The target is an IS110 family transposase from Bacillota, and the sequence used here may be only one domain of it. The binder is a 118-residue nanobody (VHH). All structures and binding outcomes that follow come from computation, not from measurement.

Target sequence: MKSILSVGMDVHKNSFSLCAYDGYTGEIVSESTFASDVKLVIKFIETLKSRYENDVEIKCGYEAGCLGYSLYKSLTARGVDCIILAPTTMQVSAKIRW

Starting nanobody: EVQLVESGGGLVQPGGSLRLSCTASGMTFRYNPSGWYRQAPGNQRELAATIRPSGRTNYADSVKGRFTISRDKNTVYLQMNSLKPEDTAVYYCHLNALDRYFNEVDYWGQGTQVTVSS

Structure prediction before any mutation:
């Protein structure tokens, strides 16, 4: 059975906070806060992929904001499976779901 | 602070079995690469068995078919069957975790002695 990770991103002007959850148990696998640099998001995701020997599906998501569309485009251009969450979608979940 | 505590070592006759356990405090084995290494007197520490978050396992050739690694949330196990005198060593629990800056950090237990002798 292939592992699934859901990565929630909290996007601020000067920082990104990422939390990876196991898709089956809902437990926190890893979390980190760092500068608002897309390259650091990629490093976070690639580190998780490496630890799972690439036998993992990772989906990222964050709530829409004025900076959010440019982040989505940057992540998608670099091969990250990412979605932008509407506030209504987030209200139906206790954790980020895709 | 992460602490790893091994148990289950001891003296056993050739052909016997032992089950090692390693319990982590403050960390989970399920989402972190972990395993068992061993060191015989006069030798370097060597891999015996590892398990990754995907569930994939890896074994030293010398123990394949005789040792089985498994885990639950906070404990990793090594079932050792058909033990040989060559398996005599101190067995160390290992956990490879990420710190809050997502750098890799290695944690080791104090070791548990396994002695296989007539």

Residues are numbered sequentially along each chain, not by an antibody scheme. The site on the target spans a helical face (K43, F44, T47, R51, Y52), neighboring strands (D22, V29, S32, F34) and loops carrying T25, E27, E53 and D55. In the starting model, the nanobody's CDR1 lies mainly against the acidic patch around target E27, CDR2 meets the end of the helix, and CDR3 runs along the helical face. Each mutant is compared with the parent, the best design up to that point. Substitutions always refer to the binder.

Mutant 1 combines R56->K in CDR2 with L98->Y in CDR3. R56 lies against target E53 and forms a salt bridge with it, while L98 rests on target T47 and R51. The pair is predicted to be severely damaging. The mutant cannot be placed reliably on the target, so there are no new contacts to read. Lysine keeps the charge but has less reach than arginine, and tyrosine is bulkier than leucine. Either could be responsible, and the starting design remains the parent.

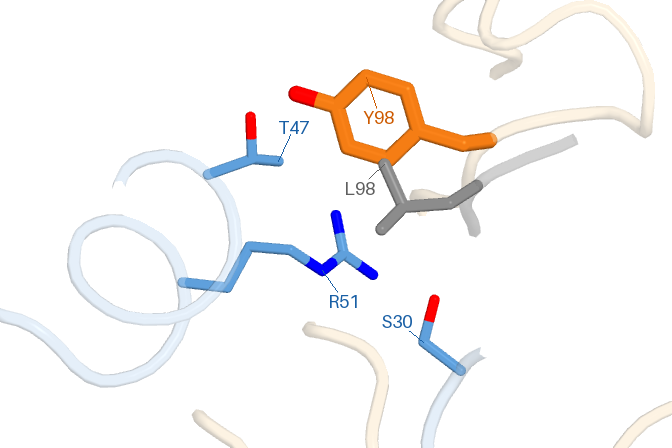
L98->Y overlaid on the parent's pose near target S30, T47 and R51, with the old side chain in gray, the new one in orange and target residues in blue. These views use one predicted model apiece and draw its polar contacts as dashes; the text counts only contacts that most of the models share.

Mutant 2 carries Y31->P in CDR1 and R56->G. Y31 sits against target D22, E27 and V29 and hydrogen-bonds to T25 and E27, and R56 pairs with target E53. Together the substitutions are predicted to be highly damaging, and no dependable binding arrangement emerges. Both remove a large polar side chain and change the backbone's flexibility, so the loss cannot be assigned to one of them.

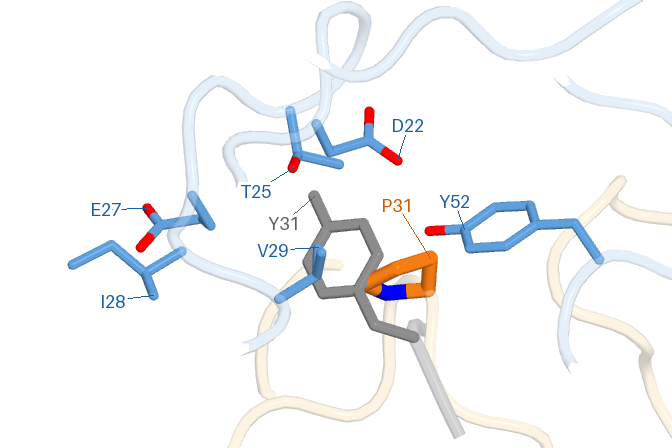
Y31->P with target D22, T25, E27, I28, V29 and Y52.

Mutant 3 makes the single substitution L98->P, at the CDR3 residue covering target T47 and R51. The prediction is that this is very damaging, and the modelled docking becomes uncertain. Proline has less reach than leucine, lacks a backbone NH and restricts the loop, so it probably gives up the nonpolar contact and may also distort CDR3.

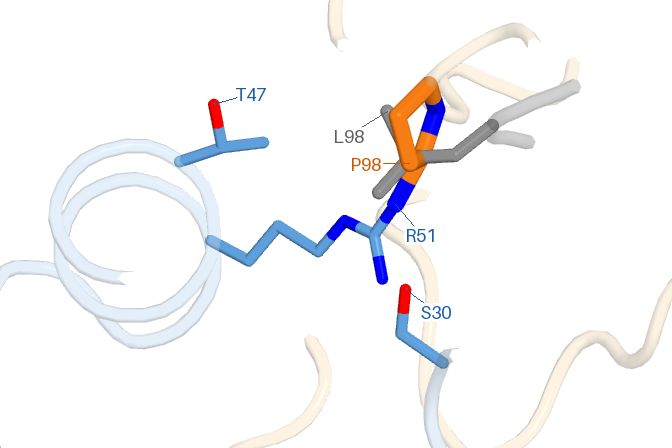
L98->P near target S30, T47 and R51.

Mutant 4 changes CDR2 with R52->T and S54->I. Binder R52 hydrogen-bonds to the backbone of target S50 and R51 and forms a salt bridge with target E53. S54 only grazes target S3, Y52, E53 and D55. This combination is predicted to be advantageous, and it becomes the parent. T52 lies against target E53 and hydrogen-bonds to it, and I54 settles onto target Y52 and E53, while binder P53 loses its contact with target R51. Isoleucine plausibly adds useful nonpolar surface where serine offered little, with threonine preserving a polar link. Neither substitution is tested alone, so the gain belongs to the pair.

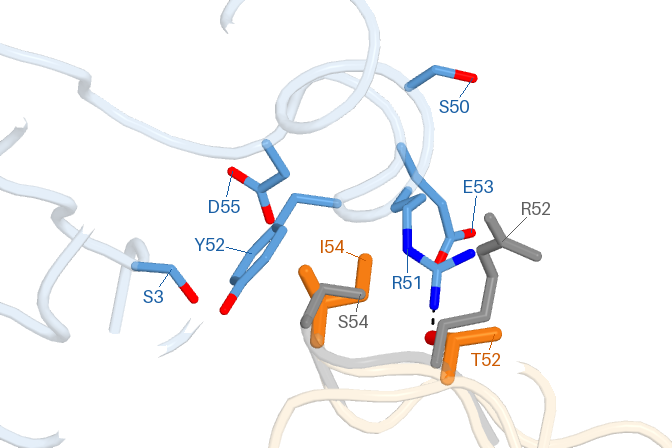
R52->T and S54->I with target S3, S50, R51, Y52, E53 and D55.

Mutant 5 pairs Y31->F with P33->S, both in CDR1. Y31 uses its ring and polar contacts on the patch around target E27, and P33 leans on target R51. The mutant is predicted to be strongly damaging and yields no trustworthy model of the complex. Phenylalanine lacks the tyrosine hydroxyl, and serine lacks proline's rigidity and nonpolar ring. Lost hydrogen bonds, a looser loop or both could explain the result.

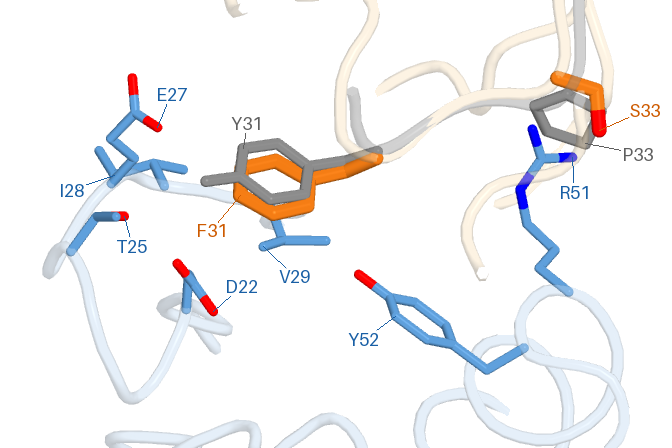
Y31->F and P33->S with target D22, T25, E27, V29, R51 and Y52.

Mutant 6 tests Y31->L alone, replacing the residue that touches target D22, T25, E27 and V29. It is predicted to be severely damaging, with no clear placement on the target. Leucine is hydrophobic but has neither a flat ring nor a hydroxyl, which suggests that nonpolar bulk is not enough for this partly acidic patch.

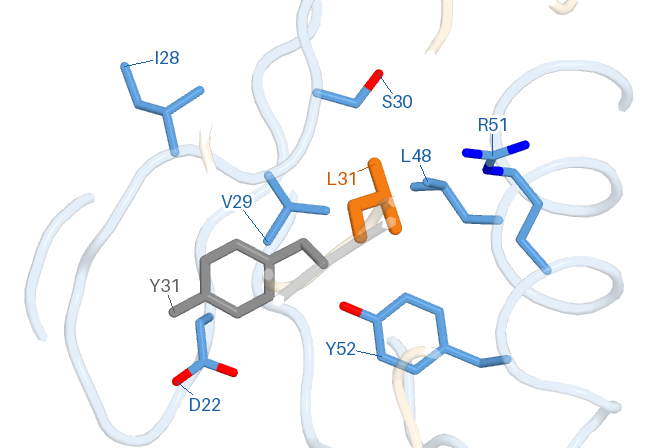
Y31->L overlaid on the parent's pose among target D22, I28, V29, L48, R51 and Y52.

Mutant 7 introduces N96->Y and R100->T in CDR3. N96 hydrogen-bonds to target R51 through both side-chain and backbone interactions, and R100 has a backbone hydrogen bond to target S32. The computed effect is highly damaging, and the position of the nanobody is left unresolved. A tyrosine ring may not fit where the small amide meets R51, although the accompanying loss of the arginine prevents a firm conclusion.

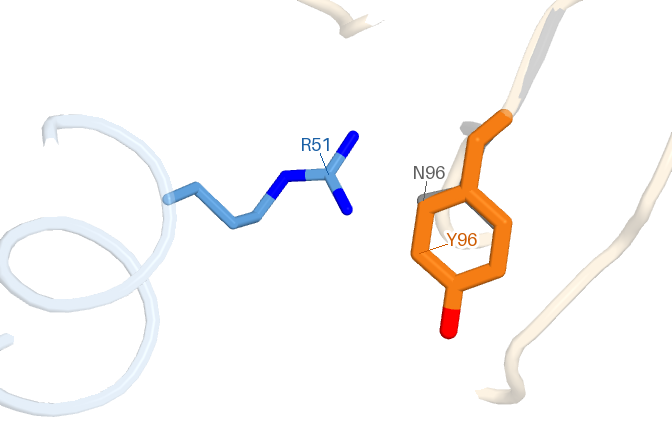
N96->Y overlaid on the parent's pose beside target R51.

Mutant 8 carries F102->I in CDR3. In the current parent, F102 rests against target K43 and F44. The substitution is predicted to be advantageous and is carried forward with T52 and I54 in the new parent. I102 keeps both neighbors and also reaches target F34 and T47. The compact, branched side chain may nest more comfortably in this largely nonpolar spot between helix and strand.

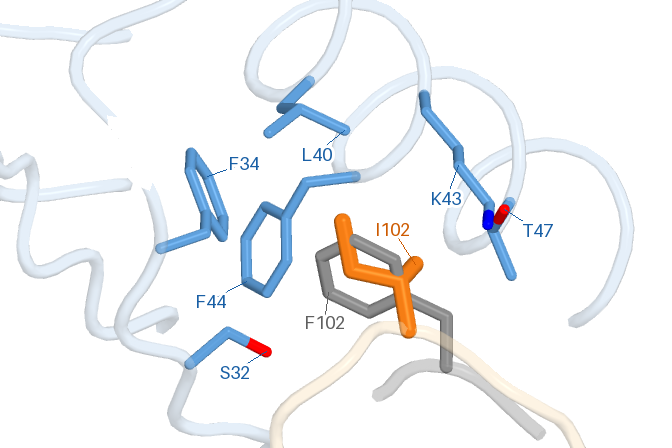
F102->I with target S32, F34, L40, K43, F44 and T47.

Mutant 9 takes L98->Y on its own, again replacing the leucine over target T47 and R51. It is predicted to be damaging, and the parent stays. Y98 still touches both residues, and binder I102 gains a backbone hydrogen bond to target K43. However, the salt bridge from binder E104 to target R51 disappears, I102 loses target T47, and I54 loses target D55. The larger ring seems to be accommodated only by shifting nearby contacts.

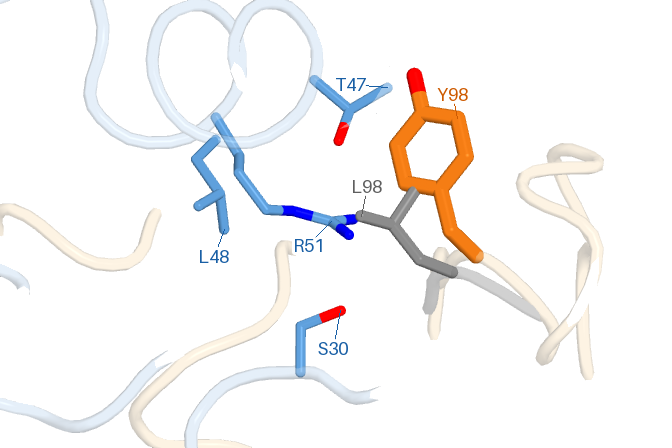
L98->Y with target S30, T47, L48 and R51.

Mutant 10 shortens two side chains with I54->V and L98->A. In this parent I54 contacts target Y52, E53 and D55, and L98 contacts target T47 and R51. The prediction for the pair is strongly damaging. V54 retains only Y52, and A98 scarcely reaches R51. Binder P53 regains target R51, but the E104 salt bridge is lost, as is the contact of framework K73 with target E27. The smaller side chains probably leave the interface underfilled, though their separate costs are unknown.

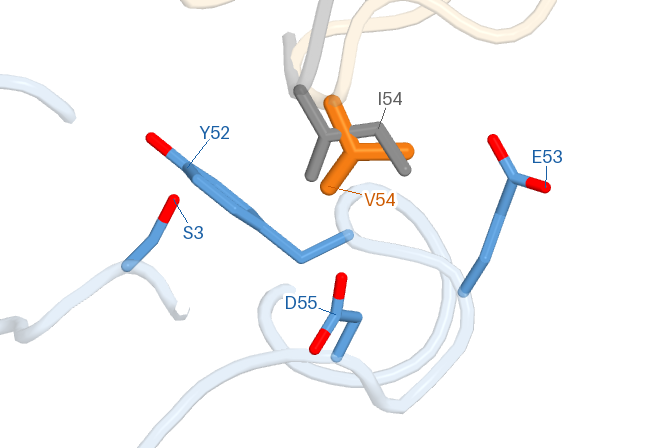
I54->V with target S3, Y52, E53 and D55.

Mutant 11 places Y31->R where the tyrosine lies on target D22, E27 and V29 and hydrogen-bonds to T25 and E27. This is predicted to be very damaging. R31 stays against D22 and V29 and even forms a salt bridge with D22, but its links to T25 and E27 are gone. Complementary charge apparently does not make up for the shape and hydrogen-bonding geometry of tyrosine.

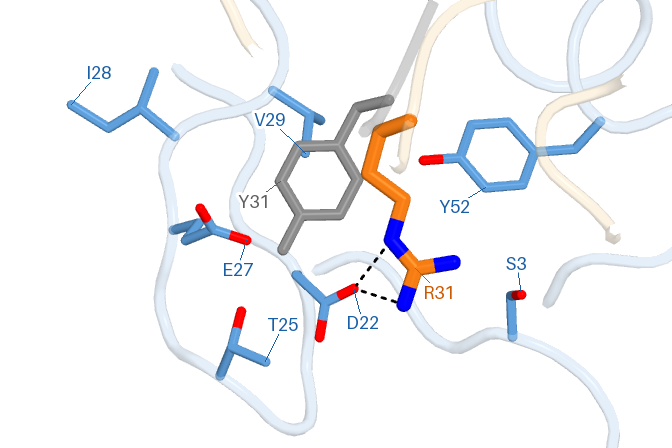
Y31->R with target S3, D22, T25, E27, I28, V29 and Y52.

Mutant 12 makes A97->P at a CDR3 position that only brushes target R51. The substitution is predicted to be severely damaging, and no credible docked structure results. So light a contact does not explain the loss. A97 lies between N96 and L98, which both engage R51, so proline may bend the backbone that positions them.

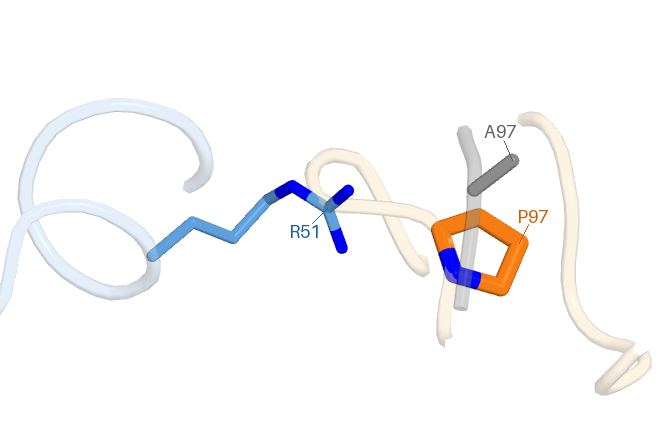
A97->P overlaid on the parent's pose beside target R51.

Mutant 13 exchanges isomers with I102->L. I102 touches target F34, K43, F44 and T47. The change is predicted to be tolerated, leaving the design about level with the parent, which is retained. L102 contacts only K43 and F44. Since losing F34 and T47 has no evident cost, a medium-sized aliphatic side chain may matter more here than the exact set of neighbors.

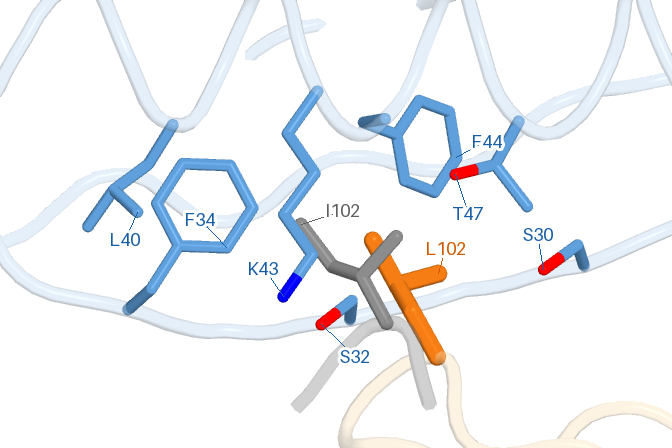
I102->L with target S32, F34, L40, K43, F44 and T47.

Mutant 14 reverses a charge with R56->E, at the residue that forms a salt bridge with target E53. The reversal is predicted to be highly damaging. E56 remains next to E53, but the salt bridge is gone. Replacing an attractive pair with two adjacent carboxylates is the likely cause.

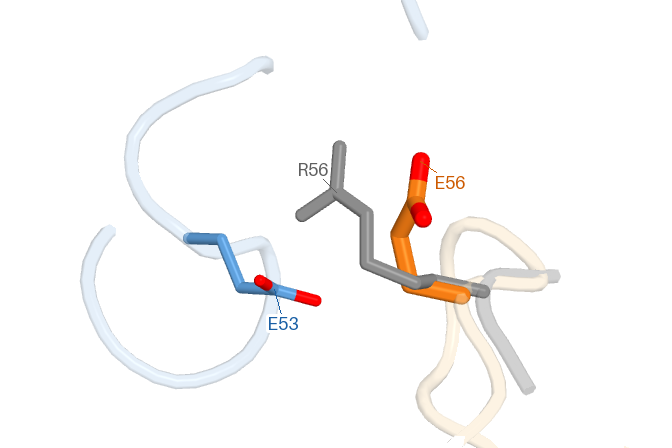
R56->E beside target E53.

Mutant 15 joins Y31->L with R56->N. Y31 contacts the patch around target E27, and R56 pairs with target E53. Strongly damaging is the predicted result, and the complex cannot be modelled with confidence. Y31->L alone was already very costly on an earlier parent, so this mutant says little about whether a neutral asparagine could serve at position 56.

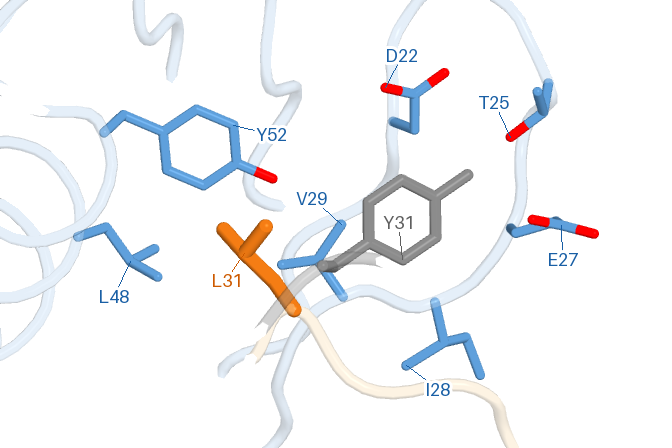
Y31->L overlaid on the parent's pose among target D22, T25, E27, V29, L48 and Y52.

Mutant 16 carries A97->E and N103->W in CDR3. Both original residues are marginal to the interface, with A97 near target R51 and N103 near target K43. The pair is predicted to be very damaging, and it has no reliable binding orientation. The original contacts give no explanation. Glutamate might be expected to suit the nearby arginine, but either enlarged side chain could crowd the interface or reshape the loop.

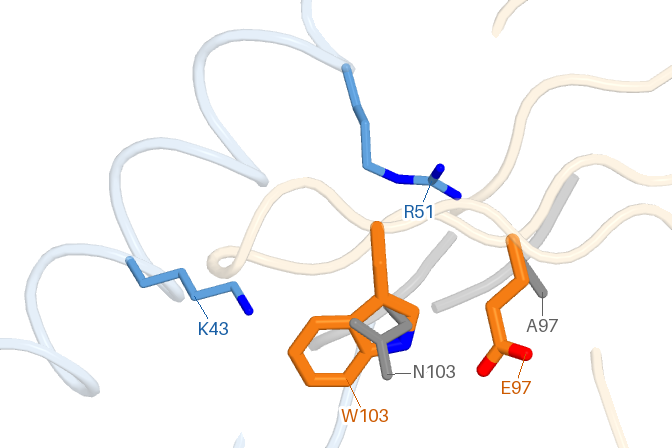
A97->E and N103->W overlaid on the parent's pose near target K43 and R51.

Mutant 17 combines Y31->F with I102->F. Y31 lies on target D22, E27 and V29 and hydrogen-bonds to T25 and E27, while I102 touches target F34, K43, F44 and T47. The combination is predicted to be severely damaging. F31 keeps the ring contacts but loses the hydrogen bonds. F102 touches all of isoleucine's neighbors plus target S32, so any advantage of isoleucine is not simply a matter of reaching more residues. The missing hydroxyl is a likely contributor, but this mutant also undoes an earlier gain and does not isolate it.

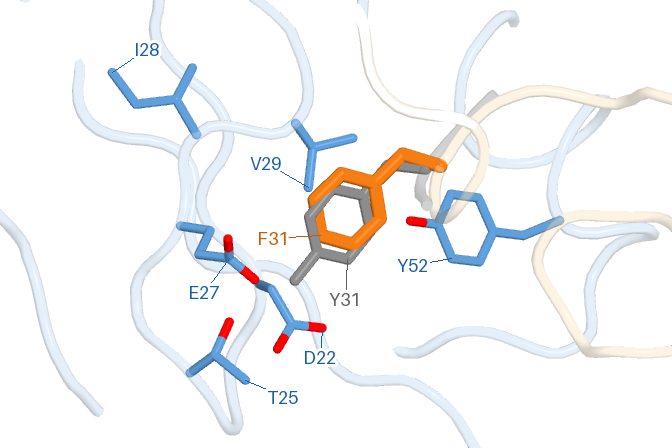
Y31->F with target D22, T25, E27, I28, V29 and Y52.

The best design overall is mutant 8, which differs from the start by R52->T, S54->I and F102->I. It is predicted to bind far better than the starting nanobody, although its modelled interface is only moderately confident.

Final nanobody: EVQLVESGGGLVQPGGSLRLSCTASGMTFRYNPSGWYRQAPGNQRELAATITPIGRTNYADSVKGRFTISRDKNTVYLQMNSLKPEDTAVYYCHLNALDRYINEVDYWGQGTQVTVSS

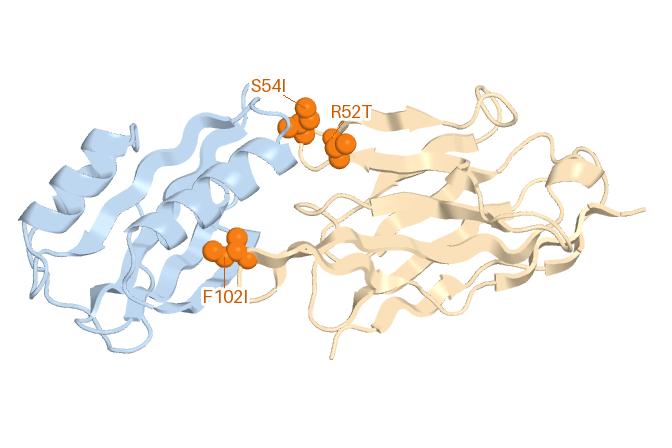
The final complex, with the target in pale blue, the binder in pale orange and the side chains that differ from the start as orange spheres.

The predictions favor a binder that holds three parts of this target. At the patch formed by target D22, T25, E27 and V29, they favor tyrosine at binder position 31, probably because it supplies both a ring and a hydroxyl. Binder R30 and K73 sit alongside it at E27. At target Y52, E53 and D55, they favor binder T52 together with the nonpolar I54, and a positive R56 facing E53. Along the helix, they favor leucine at position 98 over target T47 and R51, and isoleucine or leucine at position 102 against target K43 and F44. Target R51 is also held by binder N32, P33, N96 and E104, whose individual contributions are not separated here.

The predictions argue against replacing Y31, putting a negative charge at position 56, introducing proline at 97 or 98, enlarging L98 to tyrosine, and shrinking I54 and L98 together. The modelled gains come with modestly sized side chains in CDR2 and CDR3, while the polar contacts to target E27, R51 and E53 largely stay in place.